Our target is an S-protein homolog from Citrus, possibly just one domain of it: MSSGQEIRYFPGLRTTFDEYIINGINSSDKPLFIHCQSRDDDLGEHYLKAGEDFHWHFWVNFFRTTLFFCHMKWEDKETRFDVFTAGKEGKKCDKTGNVYWLVQESGFYLSDDKSSWSKQYDWP

And here is the binder we start from, a nanobody: EVKLVESGGGLVQPGGSLRLSCAASGSSISDYIMGWYRQTPGKQRDLVADILPSGGTFYGDSVKGRFTISRDNTKNTVYLQMNSLKPEDTAVYYCYGQLPGRPRYWGQGTQVTVSS

A model of the two together, with the target as the first chain:
């Protein structure tokens, strides 16, 4: 019995995902601040130690407008971007249902399996 | 390069409303994070609100529920509707624009003064 059992709307479209924001900055003892939200939910402020993650489970609505976005700060660096849209992360991660964001000093990396990473952004 | 020009600041009584505008030129803002910071003398700039290209918004705790950020990409403009203004909202308000992973562009600032 599993609350995370896969359900699909119409051929190949996944309805649920797990999202992870991972502090991969191992060169420092300074925490990574994150504040993630959707349109309807504020997931709270979190300070992640090196190697920690923050994760949550969610539904993608029928119209595929589900959106999560995060504010991230580390030391004097700060950025904001979308961490989930159905058209980008949803498609890339549809096979596994897992969306992994690895935050490193060099930037922000996206993966669906923690094995193959694609750099999406630099810190500004 | 994008250039940002704020307008709509002024003097208003407590409980009043103002609408700030930030007009962009040089590039379309459709891919930019757009937003507002404010600064009082002797303090660092504080986030007021911003809006991502996707429409996701962030608000500072002190303005949540009173201020609303919006964007109109066809007019290359971002707006800040400020309701229920308090003396504590008195500050210079700066518009900013930022492509993800790139440095911010700043406007020149517009003064908002809330005083009876």
């Amino acid at each position: 019995m599993s609350s995370g059992q896969e359900i699909r709307y119409f051929p190949g479209l996944r309805t649920t995902f797990d999202e992870y924001i991972i502090n991969g900055i191992n060169s420092s003892d300074k925490p990574l601040f994150i504040h993630c939200q959707s349109r309807d939910d504020d997931l709270g402020e979190h300070y992640l130690k090196a190697g920690e993650d923050f994760h949550w489970h969610f539904w993608v609505n029928f119209f595929r407008t589900t959106l999560f976005f995060c504010h991230m700060k580390w030391e004097d660096k700060e950025t904001r971007f979308d961490v989930f849209t159905a058209g980008k992360e949803g498609k890339k991660c549809d096979k596994t249902g897992n969306v992994y964001w690895l935050v490193q000093e060099s930037g922000f990396y996206l993966s669906d399996d923690k094995s193959s990473w694609s750099k999406q952004y630099d810190w500004p | 390069e994008v250039k940002l020009v704020e307008s709509g600041g002024g003097l208003v009584q407590p409980g009043g409303s103002l609408r700030l505008s930030c007009a962009a030129s040089g590039s379309s803002i459709s891919d930019y994070i757009m937003g507002w910071y404010r600064q009082t003398p002797g303090k660092q700039r504080d986030l007021v609100a911003d809006i991502l290209p996707s429409g996701g918004t962030f608000y500072g705790d002190s303005v949540k529920g009173r201020f609303t950020i919006s964007r109109d990409n066809t007019k290359n403009t971002v707006y800040l509707q400020m309701n229920s203004l308090k003396p504590e909202d008195t500050a210079v308000y700066y518009c900013y624009g930022q492509l993800p992973g790139r440095p911010r562009y700043w406007g020149q600032g517009t003064q908002v003064t809330v005083s009876s």

The site combines strand residues of the target, including His35 to Gln37, Phe69 to His71, Glu78 to Asp82 and Tyr121, with neighboring loops. The binder's CDR1, CDR2, CDR3 and framework all meet it. Numbering runs sequentially along each chain, with no antibody scheme.

Every structure and binding effect here is a model prediction, not an experimental finding. Each design makes swaps in the best binder so far, which we call the parent.

## Design 1: position 33

When you put I33W into the binder, predicted affinity falls. In the parent, Ile33 of CDR1 packs against the target's Arg80. Tryptophan may be too bulky there, but the variant has no reliable pose to check.

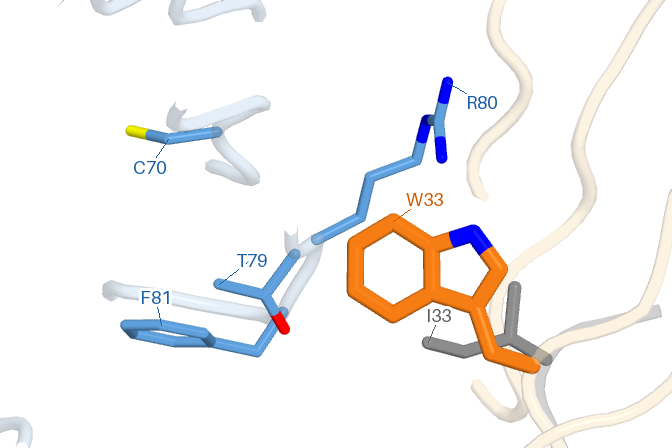
I33W overlaid on the parent's pose near target Arg80 and Phe81, with the old side chain gray, the new one orange and target residues blue. In every panel, a dashed line is a polar contact in that particular model; some don't hold up in repeat predictions, and the text doesn't count them.

## Design 2: positions 58 and 101

F58Q/G101I seems to hurt modelled binding. The binder's Phe58, in CDR2, lies against target Gln37, Phe69, Cys70, His71 and Arg80, while Gly101 in CDR3 only grazes the target. The pose becomes uncertain, and either swap could be responsible.

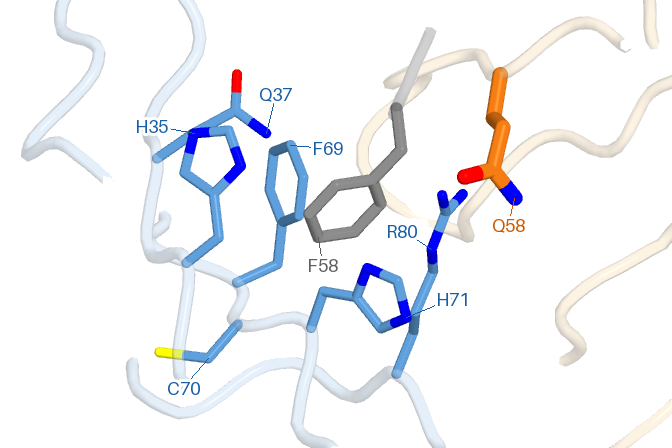
F58Q beside target Gln37, Phe69 and His71.

## Design 3: positions 52 and 101

With L52F/G101F, predicted binding suffers. The parent's Leu52, in CDR2, rests on target Arg80, Phe81 and Asp82, and Gly101 brushes Thr79 and the Asp122 to Pro124 loop. Both swaps add bulk, and without a trustworthy pose we cannot yet separate them.

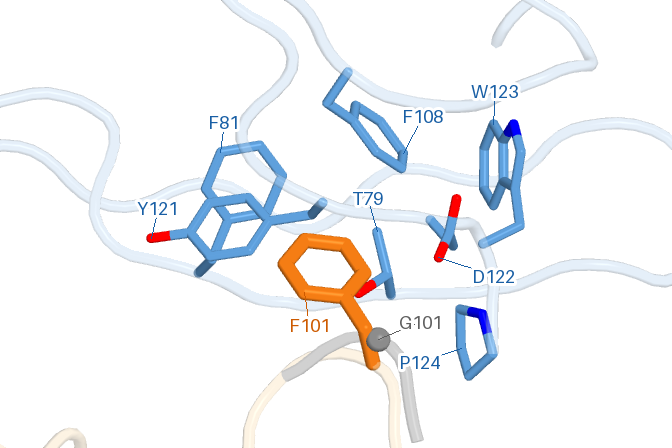
G101F near target Thr79, Trp123 and Pro124.

## Design 4: position 58

F58Q alone is a predicted step back from the parent, again with no dependable pose. A flexible, polar glutamine probably cannot replace a flat ring against the target's Phe69 and His71. This could account for design 2, leaving G101I unjudged.

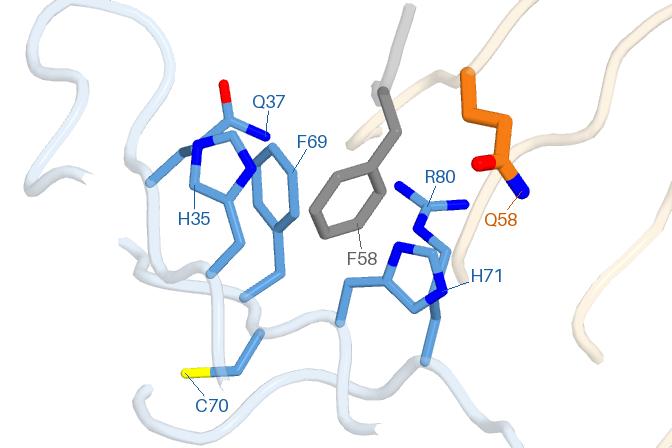
F58Q with target Phe69, Cys70 and His71.

## Design 5: position 52

What L52F does to predicted binding is improve it greatly. Leucine touched target Arg80, Phe81 and Asp82; phenylalanine keeps Arg80 and Phe81 and reaches Phe69 and His71, an aromatic neighborhood that plausibly suits a ring.

Elsewhere, the binder's Asp50 gains a hydrogen bond to His71, its Tyr96 packs on Arg80, and its Phe58 trades Arg80 for His35. This becomes the parent, and it points to G101F as the trouble in design 3.

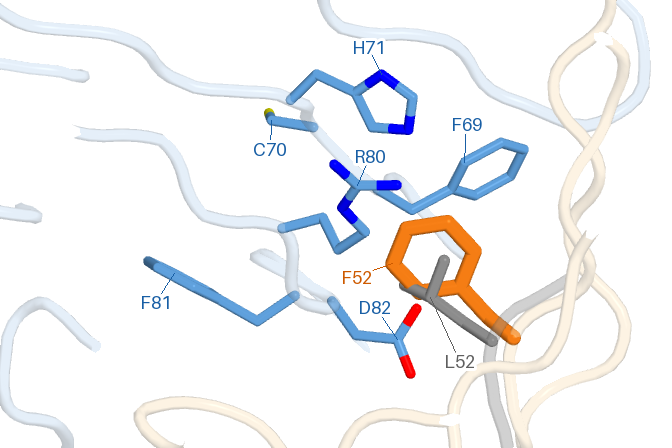
L52F among target Phe69, His71, Arg80 and Phe81.

## Design 6: positions 33 and 54

Put in I33L/S54R, and predicted affinity drops sharply. The binder's Ile33 was touching target Arg80, and Ser54 of CDR2 was packing on Leu67 and hydrogen bonding to Asp82. Arginine might be too long for that role, but no convincing pose emerges and the blame stays shared.

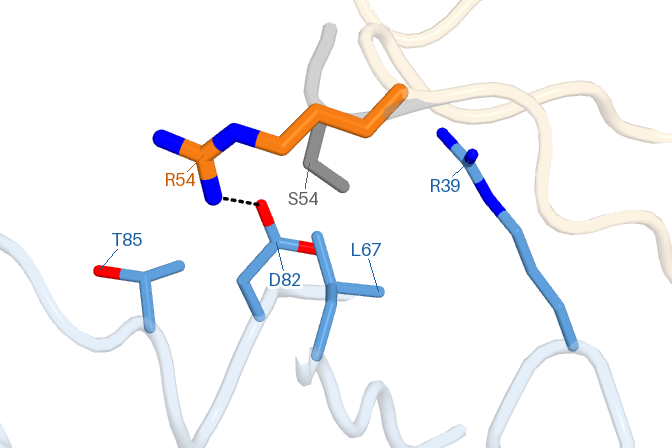
S54R near target Arg39, Leu67 and Asp82.

## Design 7: positions 33 and 103

I33V/P103R seems to help modelled binding. Val33 meets target Arg80 as isoleucine did, and Arg103 in CDR3, like the proline before it, only skims Pro124.

The gains lie elsewhere: the binder's Phe52 reaches Asp82, its Gln98 hydrogen bonds to the Glu78 backbone, and its Gly101 backbone bonds to Thr79. Perhaps CDR3 settles differently. We cannot credit either swap alone, and both go into the new parent.

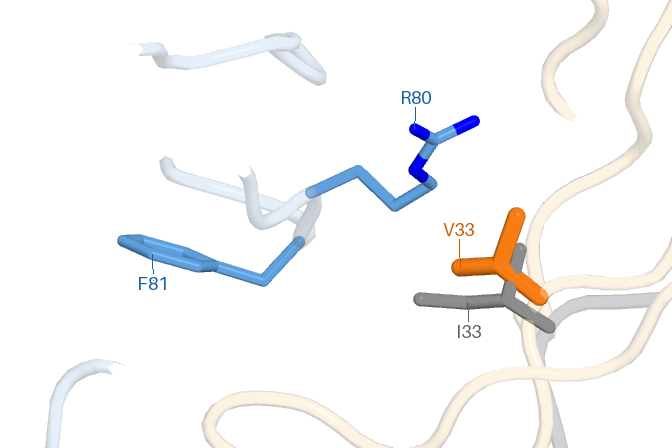
I33V beside target Arg80 and Phe81.

## Design 8: positions 50 and 102

As for D50W/R102H, predicted binding suffers badly, with no credible pose. The binder's Asp50, in CDR2, made a salt bridge with target Arg80 and a hydrogen bond to His71, whereas Arg102 hardly reached Pro124. Trading that acid for a large neutral ring is the likelier cause, though it is not tested alone.

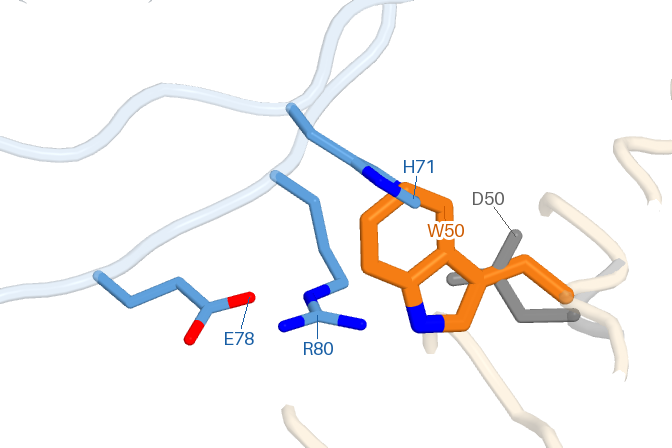
D50W overlaid on the parent's pose near target His71, Glu78 and Arg80.

## Design 9: positions 58 and 100

F58I/P100I is a large predicted regression. The parent's Phe58 spans target His35 to Gln37 and Phe69 to His71, and Pro100 in CDR3 sits on Phe81 and Tyr121. Branched isoleucine may cover the Phe58 patch poorly, but with two swaps and an unresolved pose, that is only a suspicion.

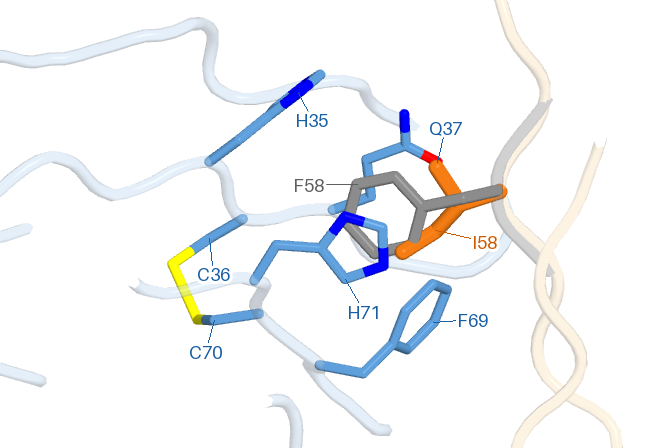
F58I overlaid on the parent's pose by target His35, Gln37, Phe69 and His71.

## Design 10: positions 100 and 102

What P100V/R102N does to predicted binding is essentially nothing. Valine takes over proline's packing on target Phe81 and Tyr121, and Asn102 stays as marginal to Pro124 as arginine was. The binder's Gly101 loses its bond to Thr79 at no evident net cost. We keep the parent.

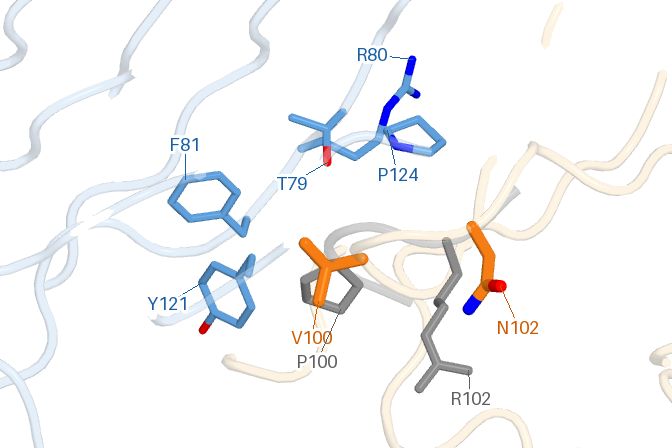
P100V/R102N near target Phe81, Tyr121 and Pro124.

## Design 11: positions 52 and 58

When F52M/F58N goes in, predicted affinity falls steeply. Both binder rings were packing on target Phe69 and His71. Flexible methionine and small, polar asparagine presumably cannot reproduce those flat surfaces, although no firm pose shows which loss matters more.

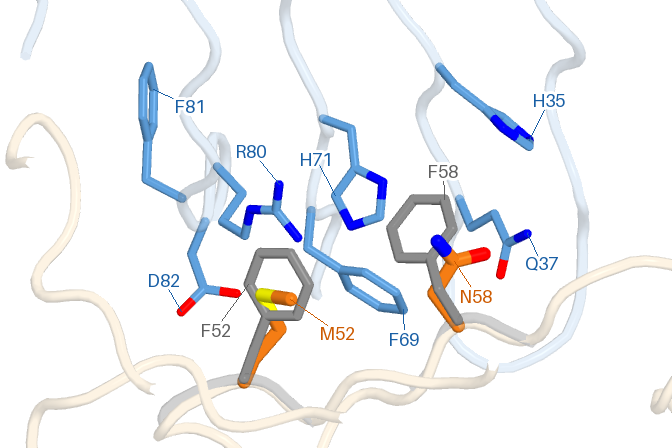
F52M/F58N overlaid on the parent's pose around target Phe69, His71 and Arg80.

## Design 12: position 58

F58Y appears to hurt modelled binding severely, and the pose is no longer secure. Tyrosine adds only a hydroxyl to the ring lying across the target's His35 and Phe69 strands. That group may lack room or a bonding partner; being aromatic is apparently not enough.

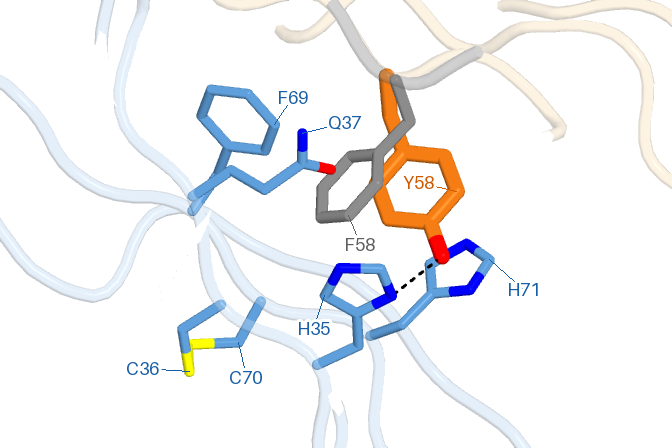
F58Y against target His35, Gln37, Phe69 and His71.

## Design 13: positions 52 and 104

With F52L/R104A, predicted binding suffers greatly. Leucine holds on to target Phe69, Arg80 and Phe81 but lets go of His71 and Asp82. Arg104 in CDR3 had a salt bridge to Glu78 while sitting near the like-charged Arg80; alanine makes no lasting contact.

The binder also loses Asp50's bond to His71 and the packing of Tyr96 on Arg80 and Phe58 on Cys36, and its Asp61 nears the like-charged Glu45. Much of this reverses design 5, so F52L is the natural suspect.

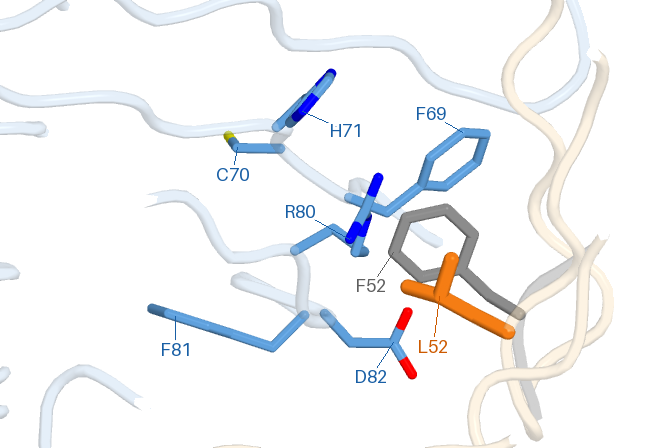
F52L with target Phe69, His71, Arg80 and Phe81.

## Design 14: positions 58 and 104

F58L/R104F comes out far behind the parent in the prediction. The binder gives up its ring against target Phe69 and His71, along with its salt bridge to Glu78. There is no reliable pose to divide the blame, but every replacement of Phe58 so far has accompanied a decline.

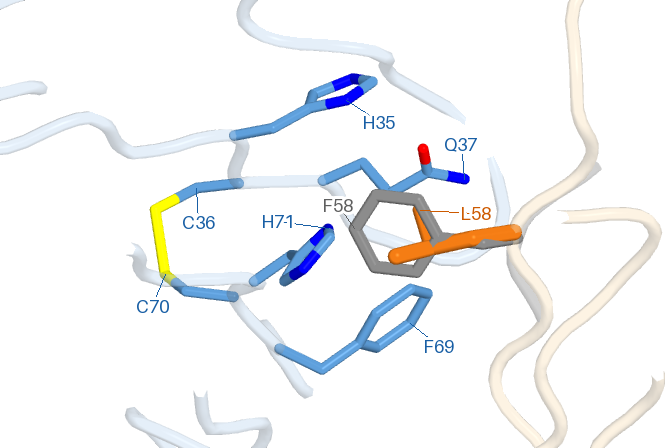
F58L beside target His35, Phe69 and His71.

## Design 15: positions 52 and 96

What F52Y/Y96K does to expected binding is reduce it drastically, leaving the pose in doubt. A hydroxyl is added to the binder's ring beside target Phe69 and His71. Meanwhile Tyr96 of CDR3, which packed on and hydrogen bonded to Arg80, becomes a positive lysine. Either could be costly.

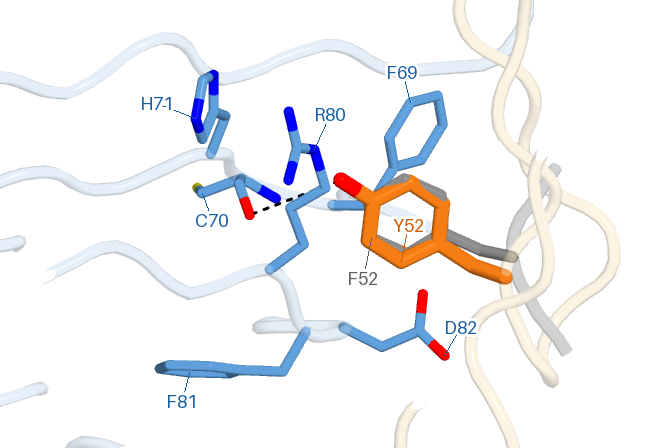
F52Y near target Phe69, His71, Arg80 and Asp82.

## Design 16: position 100

Put P100V in by itself, and predicted affinity holds. Valine, compact and nonpolar like proline, still sits on target Phe81 and Tyr121. The binder loses Phe52's contact with Asp82 and the hydrogen bonds from Gln98 to Arg80 and Gly101 to Thr79, seemingly without net penalty. The parent stays.

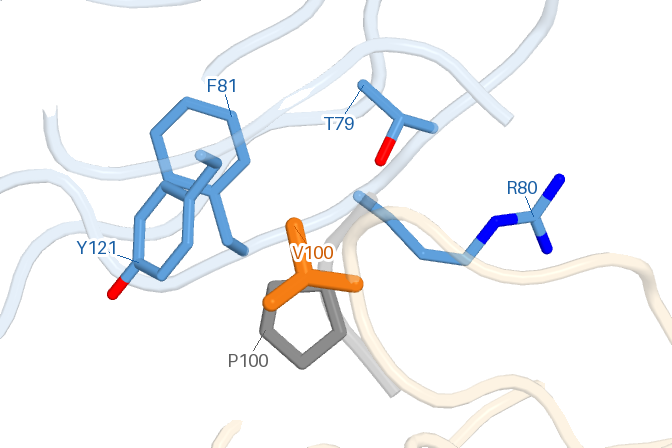
P100V next to target Phe81 and Tyr121.

## Design 17: position 52

F52S seems to do heavy damage to modelled binding, and no clear pose remains. The binder's phenylalanine linked target Phe69 and His71 with Arg80 to Asp82. Little, polar serine probably leaves that space unfilled.

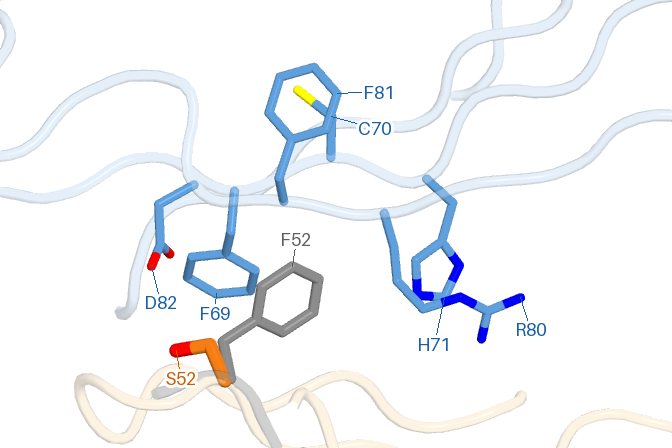
F52S overlaid on the parent's pose among target Phe69, His71, Arg80 and Phe81.

## Design 18: positions 100 and 104

Turning to P100V/R104A, predicted binding improves. Val100 keeps the packing on target Phe81 and Tyr121, and Ala104 has no persistent contact. As in design 16, the binder's Phe52 leaves Asp82 and its Gly101 loses the bond to Thr79.

Since P100V alone was neutral, R104A makes the difference, at least alongside valine. Relieving repulsion from the target's Arg80 may be worth more than the salt bridge to Glu78. Both swaps carry forward.

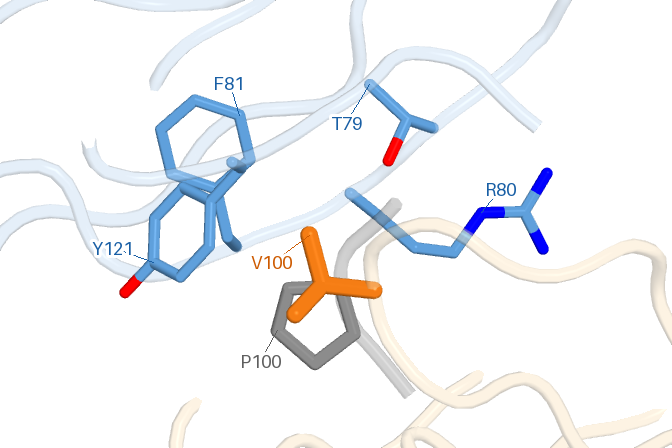
P100V near target Arg80, Phe81 and Tyr121.

## Design 19: position 96

Y96R is a major predicted setback. Tyrosine packed on and hydrogen bonded to target Arg80; arginine instead sets a positive charge beside it, which likely repels. The binder's Phe52 regains Asp82, but Phe52 and Leu47 both lose His71, and Tyr37 loses its hydrogen bond to Glu78.

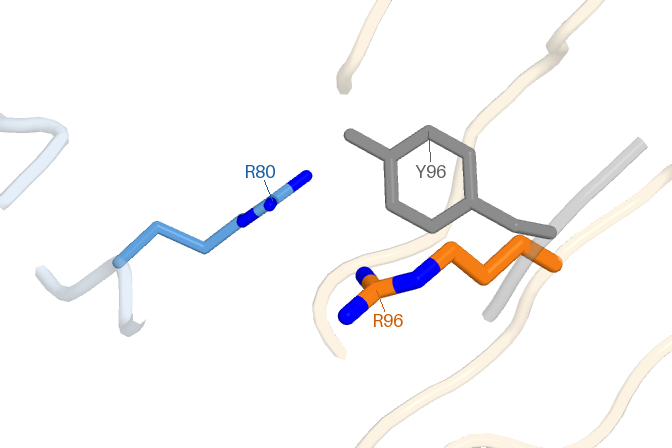
Y96R beside target Arg80.

## The resulting binder

The best is design 18, carrying I33V/L52F/P100V/P103R/R104A: EVKLVESGGGLVQPGGSLRLSCAASGSSISDYVMGWYRQTPGKQRDLVADIFPSGGTFYGDSVKGRFTISRDNTKNTVYLQMNSLKPEDTAVYYCYGQLVGRRAYWGQGTQVTVSS

It is predicted to bind far better than the start, and its modelled interface is confident.

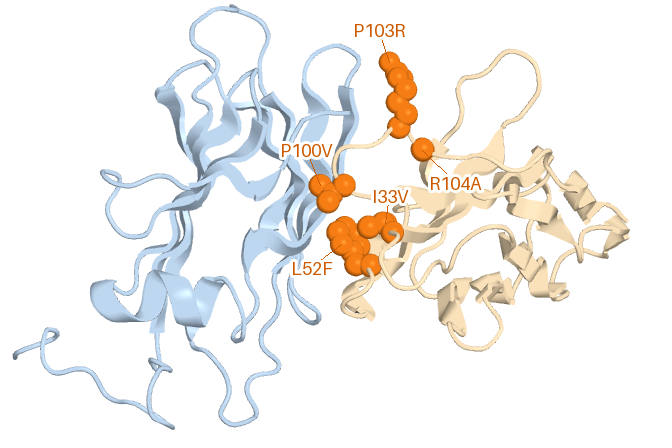
The final complex, with the target pale blue, the binder pale orange and the changed side chains as orange spheres.

## What this target wants

The predictions favor a binder built around the target's Arg80. The binder's Asp50 supplies the opposite charge, Tyr37, Tyr96 and Gln98 supply hydrogen bonds, and a modest aliphatic side chain, Val33, packs alongside.

They also favor phenylalanine at both binder positions 52 and 58, against the target's Phe69 and His71. At 52, leucine and serine do worse; at 58, glutamine and even tyrosine do. Binder position 100 takes proline or valine against Phe81 and Tyr121. Ser54 keeps its bond to the target's Asp82, though its importance is never isolated.

What the predictions discourage is positive charge near Arg80, at binder position 96 and probably 104, large rings at 33 and apparently 101, and replacing either of those two phenylalanines.